Substitutions in a minibinder against a MoaF-related protein

The starting design was a helical minibinder of 90 residues, and the model could not place it with confidence on its target, a MoaF-related domain-containing protein from Gammaproteobacteria. All structures and effects on binding were computed, not measured. Each mutant was built from, and compared with, the best design so far, called the reference.

Target sequence: MKYLGKMVEYSYEVGEAYSIKFSQNHCTWLCTQGNMKGATGDELYSATEVASNVLFVSWLEGNGEVVSLVLNFDEMRIYCSYVEPAQGRHQWEGTISYWGPIK

Starting binder: MELSPEEKAEVDAEIEGMSFDELVALTKEVLAELGGSMSPRVRSALKELLEEAAESGSGSEEDAEAFRQRLSHPRIRRQFYALAARRRAQ

Structure prediction before any mutation:
Amino acid sequence: MKYLGKMVEYSYEVGEAYSIKFSQNHCTWLCTQGNMKGATGDELYSATEVASNVLFVSWLEGNGEVVSLVLNFDEMRIYCSYVEPAQGRHQWEGTISYWGPIK
Amino acid sequence: MELSPEEKAEVDAEIEGMSFDELVALTKEVLAELGGSMSPRVRSALKELLEEAAESGSGSEEDAEAFRQRLSHPRIRRQFYALAARRRAQ
Repeated sequence: MKYLGKMVEYSYEVGEAYSIKFSQNHCTWLCTQGNMKGATGDELYSATEVASNVLFVSWLEGNGEVVSLVLNFDEMRIYCSYVEPAQGRHQWEGTISYWGPIK
Repeated sequence: MELSPEEKAEVDAEIEGMSFDELVALTKEVLAELGGSMSPRVRSALKELLEEAAESGSGSEEDAEAFRQRLSHPRIRRQFYALAARRRAQ
């Protein structure tokens, strides 16, 4: 799959920005801007190309938090469902600003 | 154990009135008492905030306001409510 060795940078409309670097079995994500700046994790992830240039990515974080992402590289849009145990589900969307080789 | 809306407002008001050094000290207390049960992403965000404060903080009111803005994120602020709730239960 063409995502290995690549990274995505994106921002949500709520003002947080992130990067994700994809390796064989793990991805490394980082909050690069916003009130959560510095938040990071290294996650065992799954990715499926669900349509041409559309990647569905998901992982489980510590404390049982679940992230599901749709990365639409044709429209350069991201959609996120994030489940926080005991606090519920959050749904965000935003804009992809970079997709390509790890910088 | 969850704070009432009024109790949360009290915590918010306390944070609004804190100096830079008081905000740093409170954040260190949150990490010390709740860091083991805290979401890893929140823990790493709070550690980064403290590292930034140690490297470049002047103690000014501008620094305090920037710090308070970082603490206004709901997932971060909940940790401060959780500490307050824990202490009130004792």

1. Once R41E, R70S and R78Y were made, the binder was predicted to grip the target more loosely than the reference did. Helices 3, 4 and 5 each lost an arginine, making the surface more negative. Neither design had a dependable pose, so no contact explained the decline.

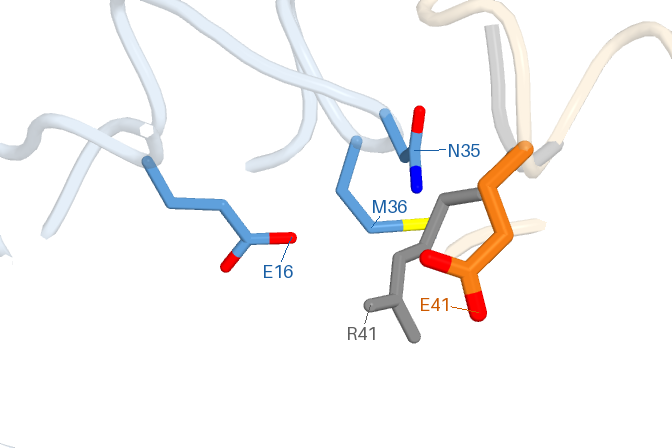
R41E near target E16, N35 and M36, with the reference overlaid on the mutant's pose; in close-ups, old side chains are gray, new ones orange and target residues blue. Dashes in these pictures mark polar contacts in a single prediction; the text goes by what most predictions agree on, which may be fewer bonds.

2. For the I15L, A45F, E55S mutant, the predicted strength of binding shrank. It rearranged an aliphatic side chain in helix 1, while helix 3 gained an aromatic ring and lost an acid. A ring needs a complementary surface, and no reliable placement emerged to show one.

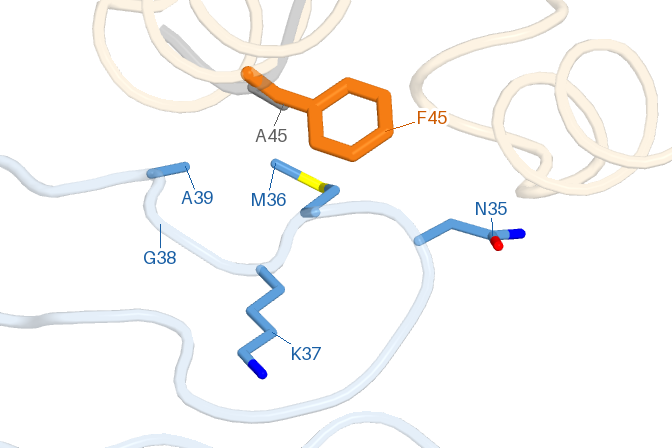
A45F with target N35, M36, K37, G38 and A39.

3. A45V was a probable impairment to modelled binding. Valine is bulkier than alanine and, being branched at the beta carbon, less suited to a helix. Either property may have mattered in helix 3, although the pose remained uncertain.

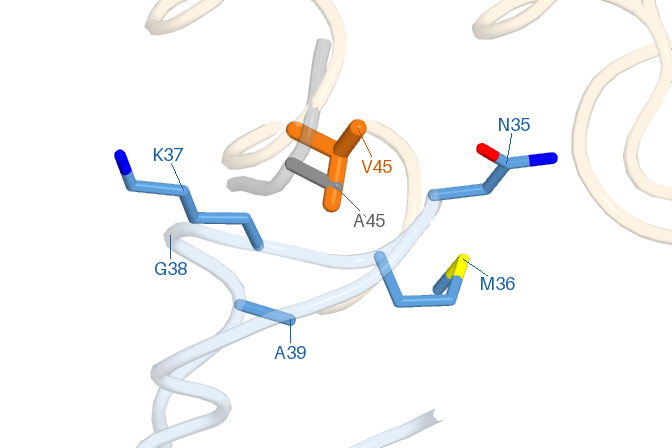
A45V with target N35, M36, K37, G38 and A39.

4. The binder with E48K, E52V and R78L underperformed the reference in predicted binding. Two acids in helix 3 became a base and a hydrophobic residue, and helix 5 lost a positive charge. With the binder still unplaced, the cause could not be traced.

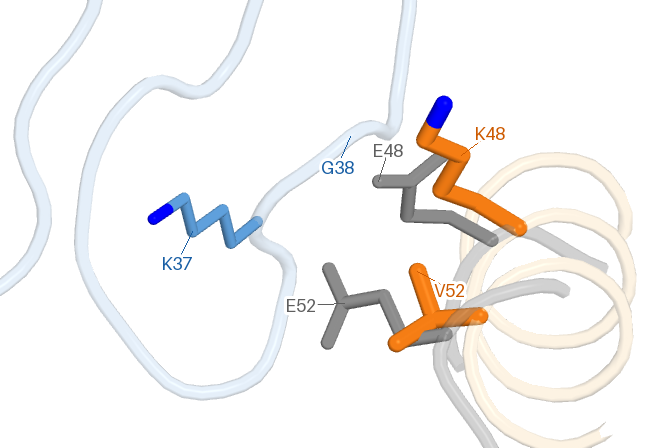
E48K and E52V with target K37 and G38.

5. S72N, H73N and R78H together seemed unfavorable to binding in the model. They put amides at the end of helix 4 and in the following loop, and a shorter side chain in helix 5. All could form hydrogen bonds, but none found a dependable partner.

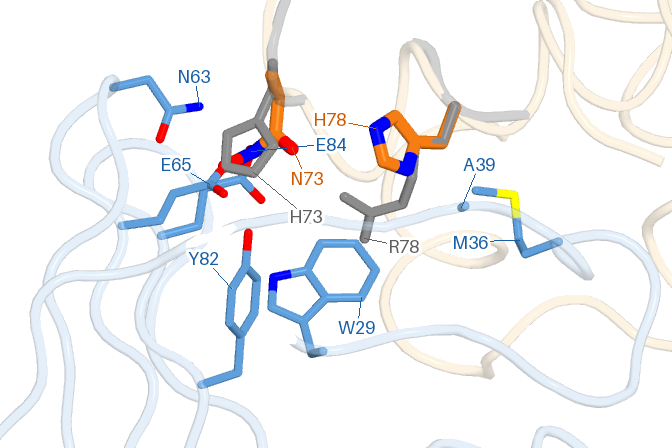
H73N and R78H near target M36, Y82 and E84, with the reference overlaid on the mutant's pose.

6. The predicted grip of the V42T, I76L, R78I mutant loosened. Helix 3 gained a hydroxyl, while helix 5 exchanged one aliphatic residue for its isomer and a charge for a hydrocarbon. The more hydrophobic helix 5 did not come with a settled pose.

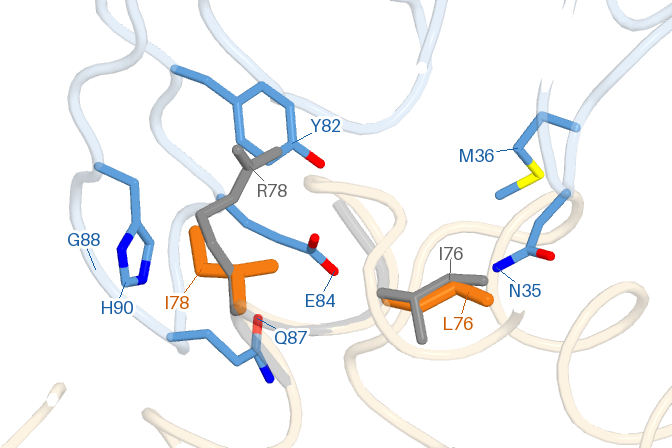
R78I and I76L near target M36, Y82, E84 and Q87, with the reference overlaid on the mutant's pose.

7. With S37L, S39Y and H73V in place, the binder was expected to hold the target less tightly than the reference did. Three polar residues, in helix 2 and two loops, became more hydrophobic. No trustworthy contacts appeared to account for the result.

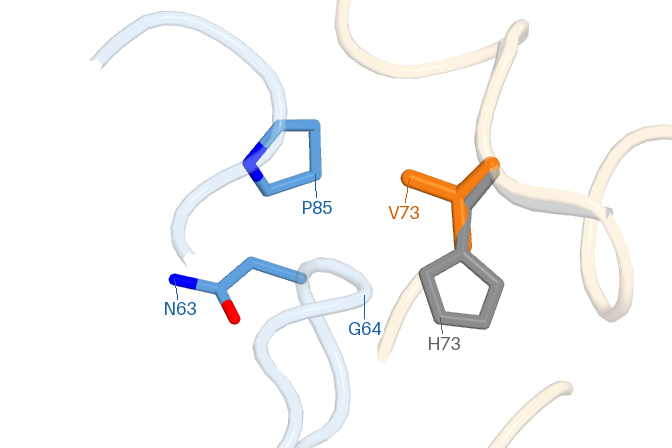
H73V near target N63, G64 and P85, with the reference overlaid on the mutant's pose.

8. For P40S, S44H and R75K, computed binding strength fell. Helix 3 lost the rigid proline at its start and gained an imidazole one turn later, while position 75 in helix 5 stayed long and positive. The binder's placement was again unresolved.

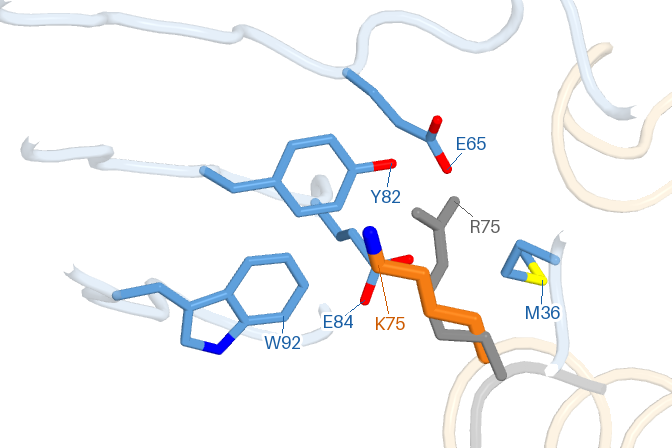
R75K with target M36, E65, Y82, E84 and W92.

9. E48K, R70H and R78P amounted to a likely setback for predicted binding. Besides reversing a charge in helix 3 and removing an arginine from helix 4, they put proline into helix 5. Proline lacks a backbone NH and may have disturbed that helix, but no firm pose supported this inference.

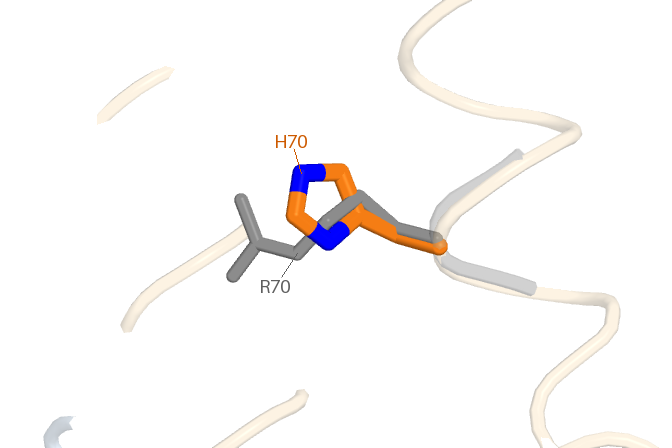
R70H, with the reference overlaid on the mutant's pose and no target residue close enough to draw.

10. The binder carrying A45Y, I76M and R78Y was predicted to fall short of the reference. Helices 3 and 5 each gained a tyrosine, and helix 5 a flexible methionine, without fixing the pose. Every enlargement of A45 had fared worse, suggesting a preference for a small residue, though only valine was tested alone.

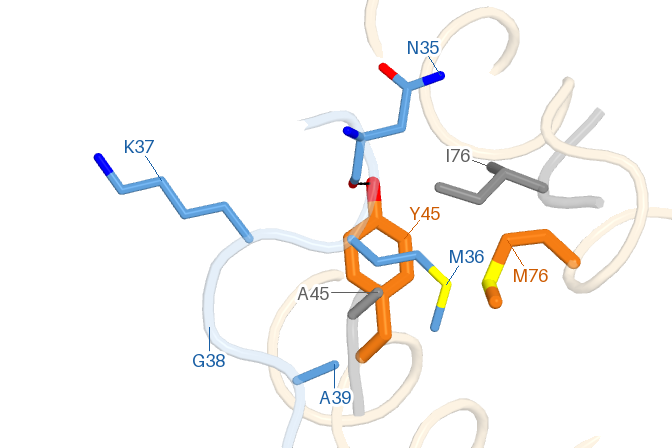
A45Y and I76M with target N35, M36, K37, G38 and A39.

11. S37Y, placed in the reference, appeared detrimental to computed binding. It replaced a small hydroxyl side chain in helix 2 with a large phenolic one. The ring had no reliable target partner, leaving the decline unexplained.

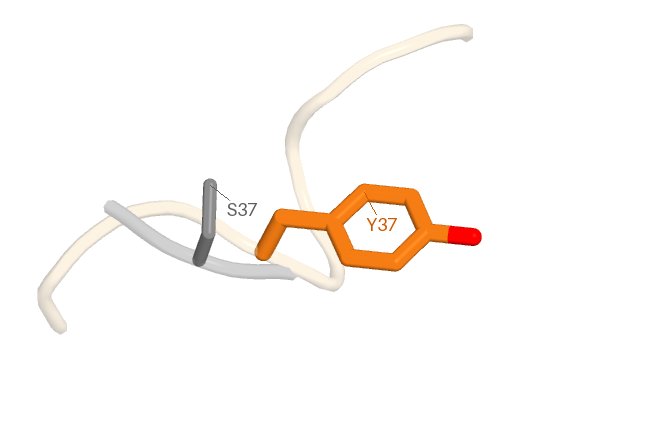
S37Y, with no target residue close enough to draw.

12. The modelled hold of the S37A, R41L, E52G mutant slackened. It removed a hydroxyl from helix 2 and two charges from helix 3, where glycine may also have made the backbone less stable. There was still no well-defined interface to inspect.

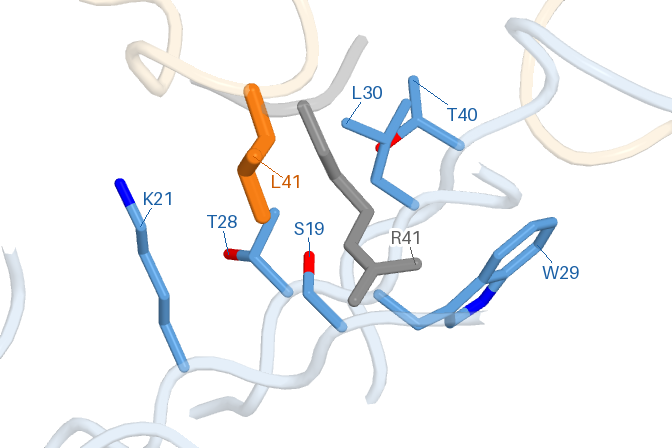
R41L near target T28, W29, L30 and T40, with the reference overlaid on the mutant's pose.

13. Once P40I, E48R and R70K were introduced, the predicted grip was weaker than that of the reference. Helix 3 lost its proline and had a charge reversed, while helix 4 kept its charge with fewer hydrogen-bond donors. The pose stayed too doubtful to separate these effects.

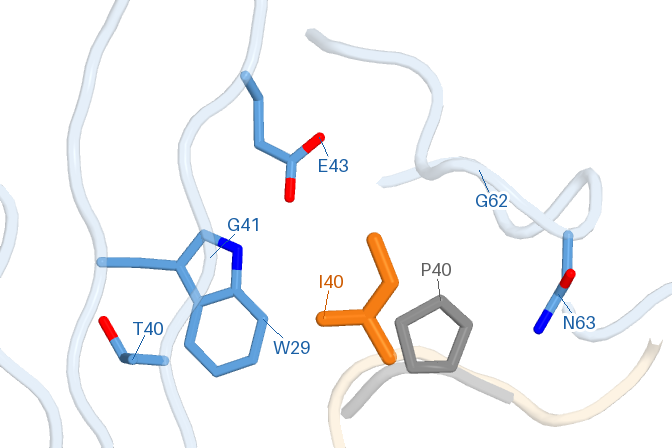
P40I with target W29, T40, G62 and N63.

14. For the R75Q mutant, the predicted strength of binding grew greatly, and the binder now took up a defined position. Q75, in helix 5, hydrogen-bonded to target strand residues Y82 and E84 and rested against E84. Its amide can both donate and accept hydrogen bonds, and is shorter than arginine or the lysine of mutant 8. Since arginine could in principle have paired with E84, reach and geometry probably mattered more than charge. This mutant became the reference.

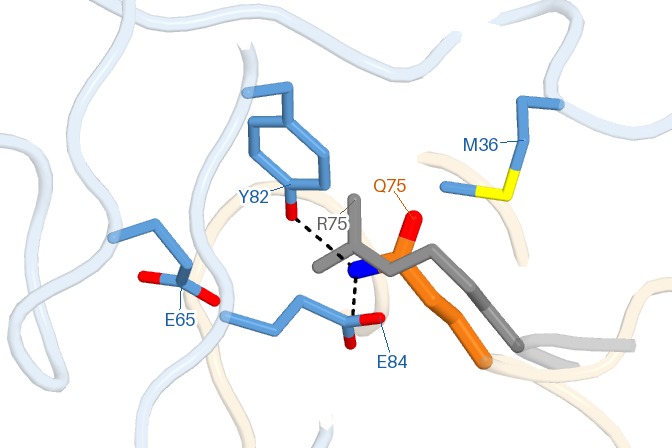
R75Q with target M36, E65, Y82 and E84.

15. S37D, E52K and H73N were a probable severe impairment in the model, and the defined pose was lost. In the reference, binder S37 had only grazed target N63, but E52 formed a salt bridge with target K37, and H73 lay against target N35 and M36. Lysine at 52 could have repelled K37, and asparagine at 73 offered less packing surface than a ring. Neither was tested alone, and none of the three was kept.

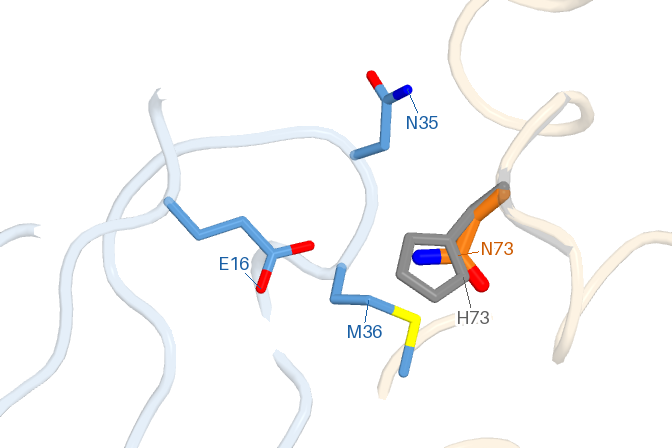
H73N near target E16, N35 and M36, with the mutant overlaid on the reference's pose.

16. The binder with E48Y, A66E and F67M was predicted to outbind the reference. In helix 3, Y48 lay against target K37 and G38, as E48 had, and its ring may have covered the lysine chain and exposed glycine better. Positions 66 and 67 in helix 4 made no lasting target contact before or after, though they could have acted through the fold. Elsewhere, binder R41 gained a hydrogen bond to target Y82, and binder S44 lost one to the backbone of target G38. No substitution could take sole credit, and all three entered the new reference.

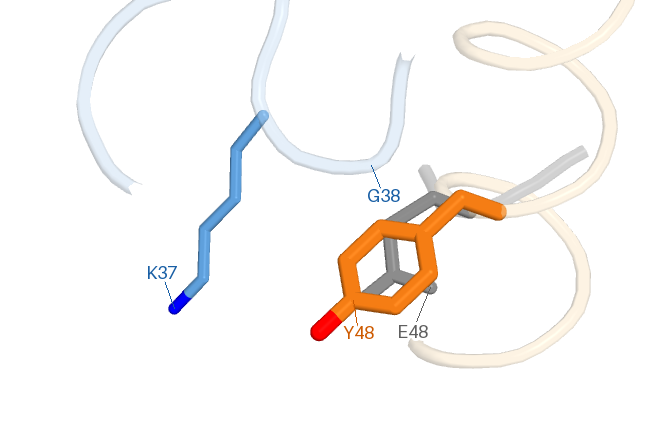
E48Y with target K37 and G38.

17. R41H, Y48F and R70L together seemed highly unfavorable to modelled binding, and the binder's position became uncertain again. Binder R41 had packed against target W29, M36 and Y82, with a salt bridge to E61 and a hydrogen bond to Y82; histidine is shorter and mostly uncharged. Position 48, which had lain against target K37 and G38, kept its ring but lost its hydroxyl. Binder R70 had touched target N35 and hydrogen-bonded to the backbone of N35 and K37, bonds a leucine side chain cannot make. The reference was retained.

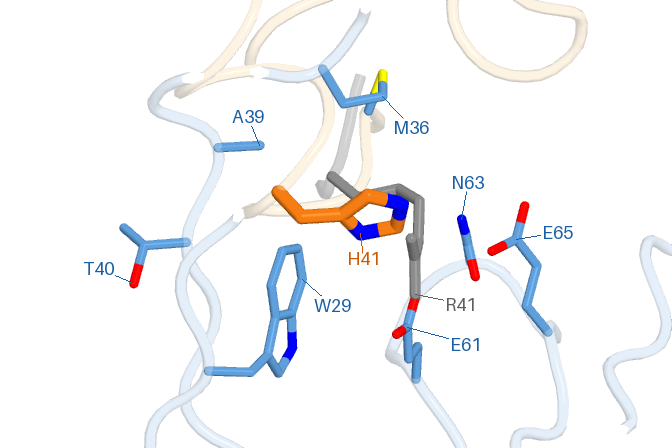
R41H with target W29, M36, E61 and E65.

18. With R70L alone, the predicted grip loosened sharply. L70, in helix 4, still touched target N35, but the hydrogen bonds to the backbone of target N35 and K37 were gone. Packing apparently could not replace arginine's hold on this loop. This substitution alone sufficed for a large loss, although the uncertain pose of mutant 17 suggested that R41H, Y48F or both had added to the disruption. R70 was kept.

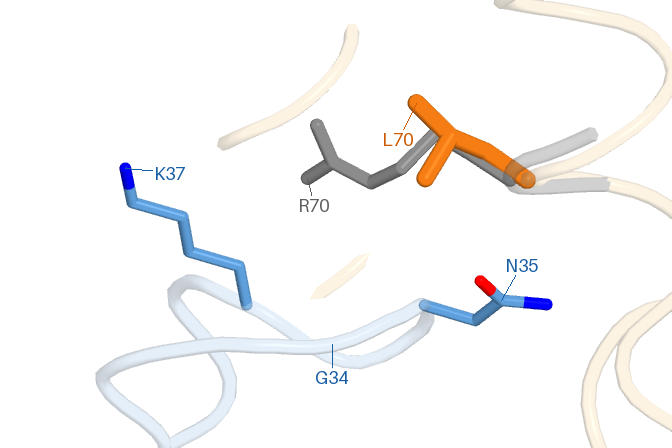
R70L with target G34, N35 and K37.

The best design was mutant 16, carrying E48Y, A66E, F67M and R75Q. It had a confidently modelled interface and far better predicted binding than the start.

Final binder: MELSPEEKAEVDAEIEGMSFDELVALTKEVLAELGGSMSPRVRSALKYLLEEAAESGSGSEEDAEEMRQRLSHPQIRRQFYALAARRRAQ

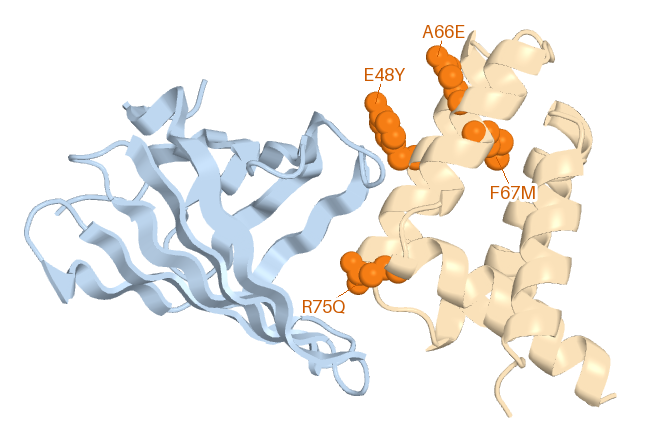
The final complex, with the target pale blue, the binder pale orange and the side chains that differ from the start as orange spheres.

The predictions favor a binder that holds the target's N35 to K37 loop together with the neighboring strands. The firmest evidence is for glutamine at binder position 75, bonding to target Y82 and E84, and arginine at 70, bonding to the loop backbone. The final model also supports arginine at 41, reaching target E61 across W29, M36 and Y82, and tyrosine at 48, over target K37 and G38. Binder A45, H73 and I76 pack around target M36. Further polar links join binder S39 to target E65, S44 to the T40 backbone, the Q69 backbone to N35, H73 to E16, and R78 to E84.

The predictions disfavor a long basic residue at binder position 75 and leucine at 70. More tentatively, since the evidence came from combined substitutions or unplaced designs, they argue against enlarging A45, replacing R41, H73 or R78, or putting a positive charge at 48 or 52, near target K37.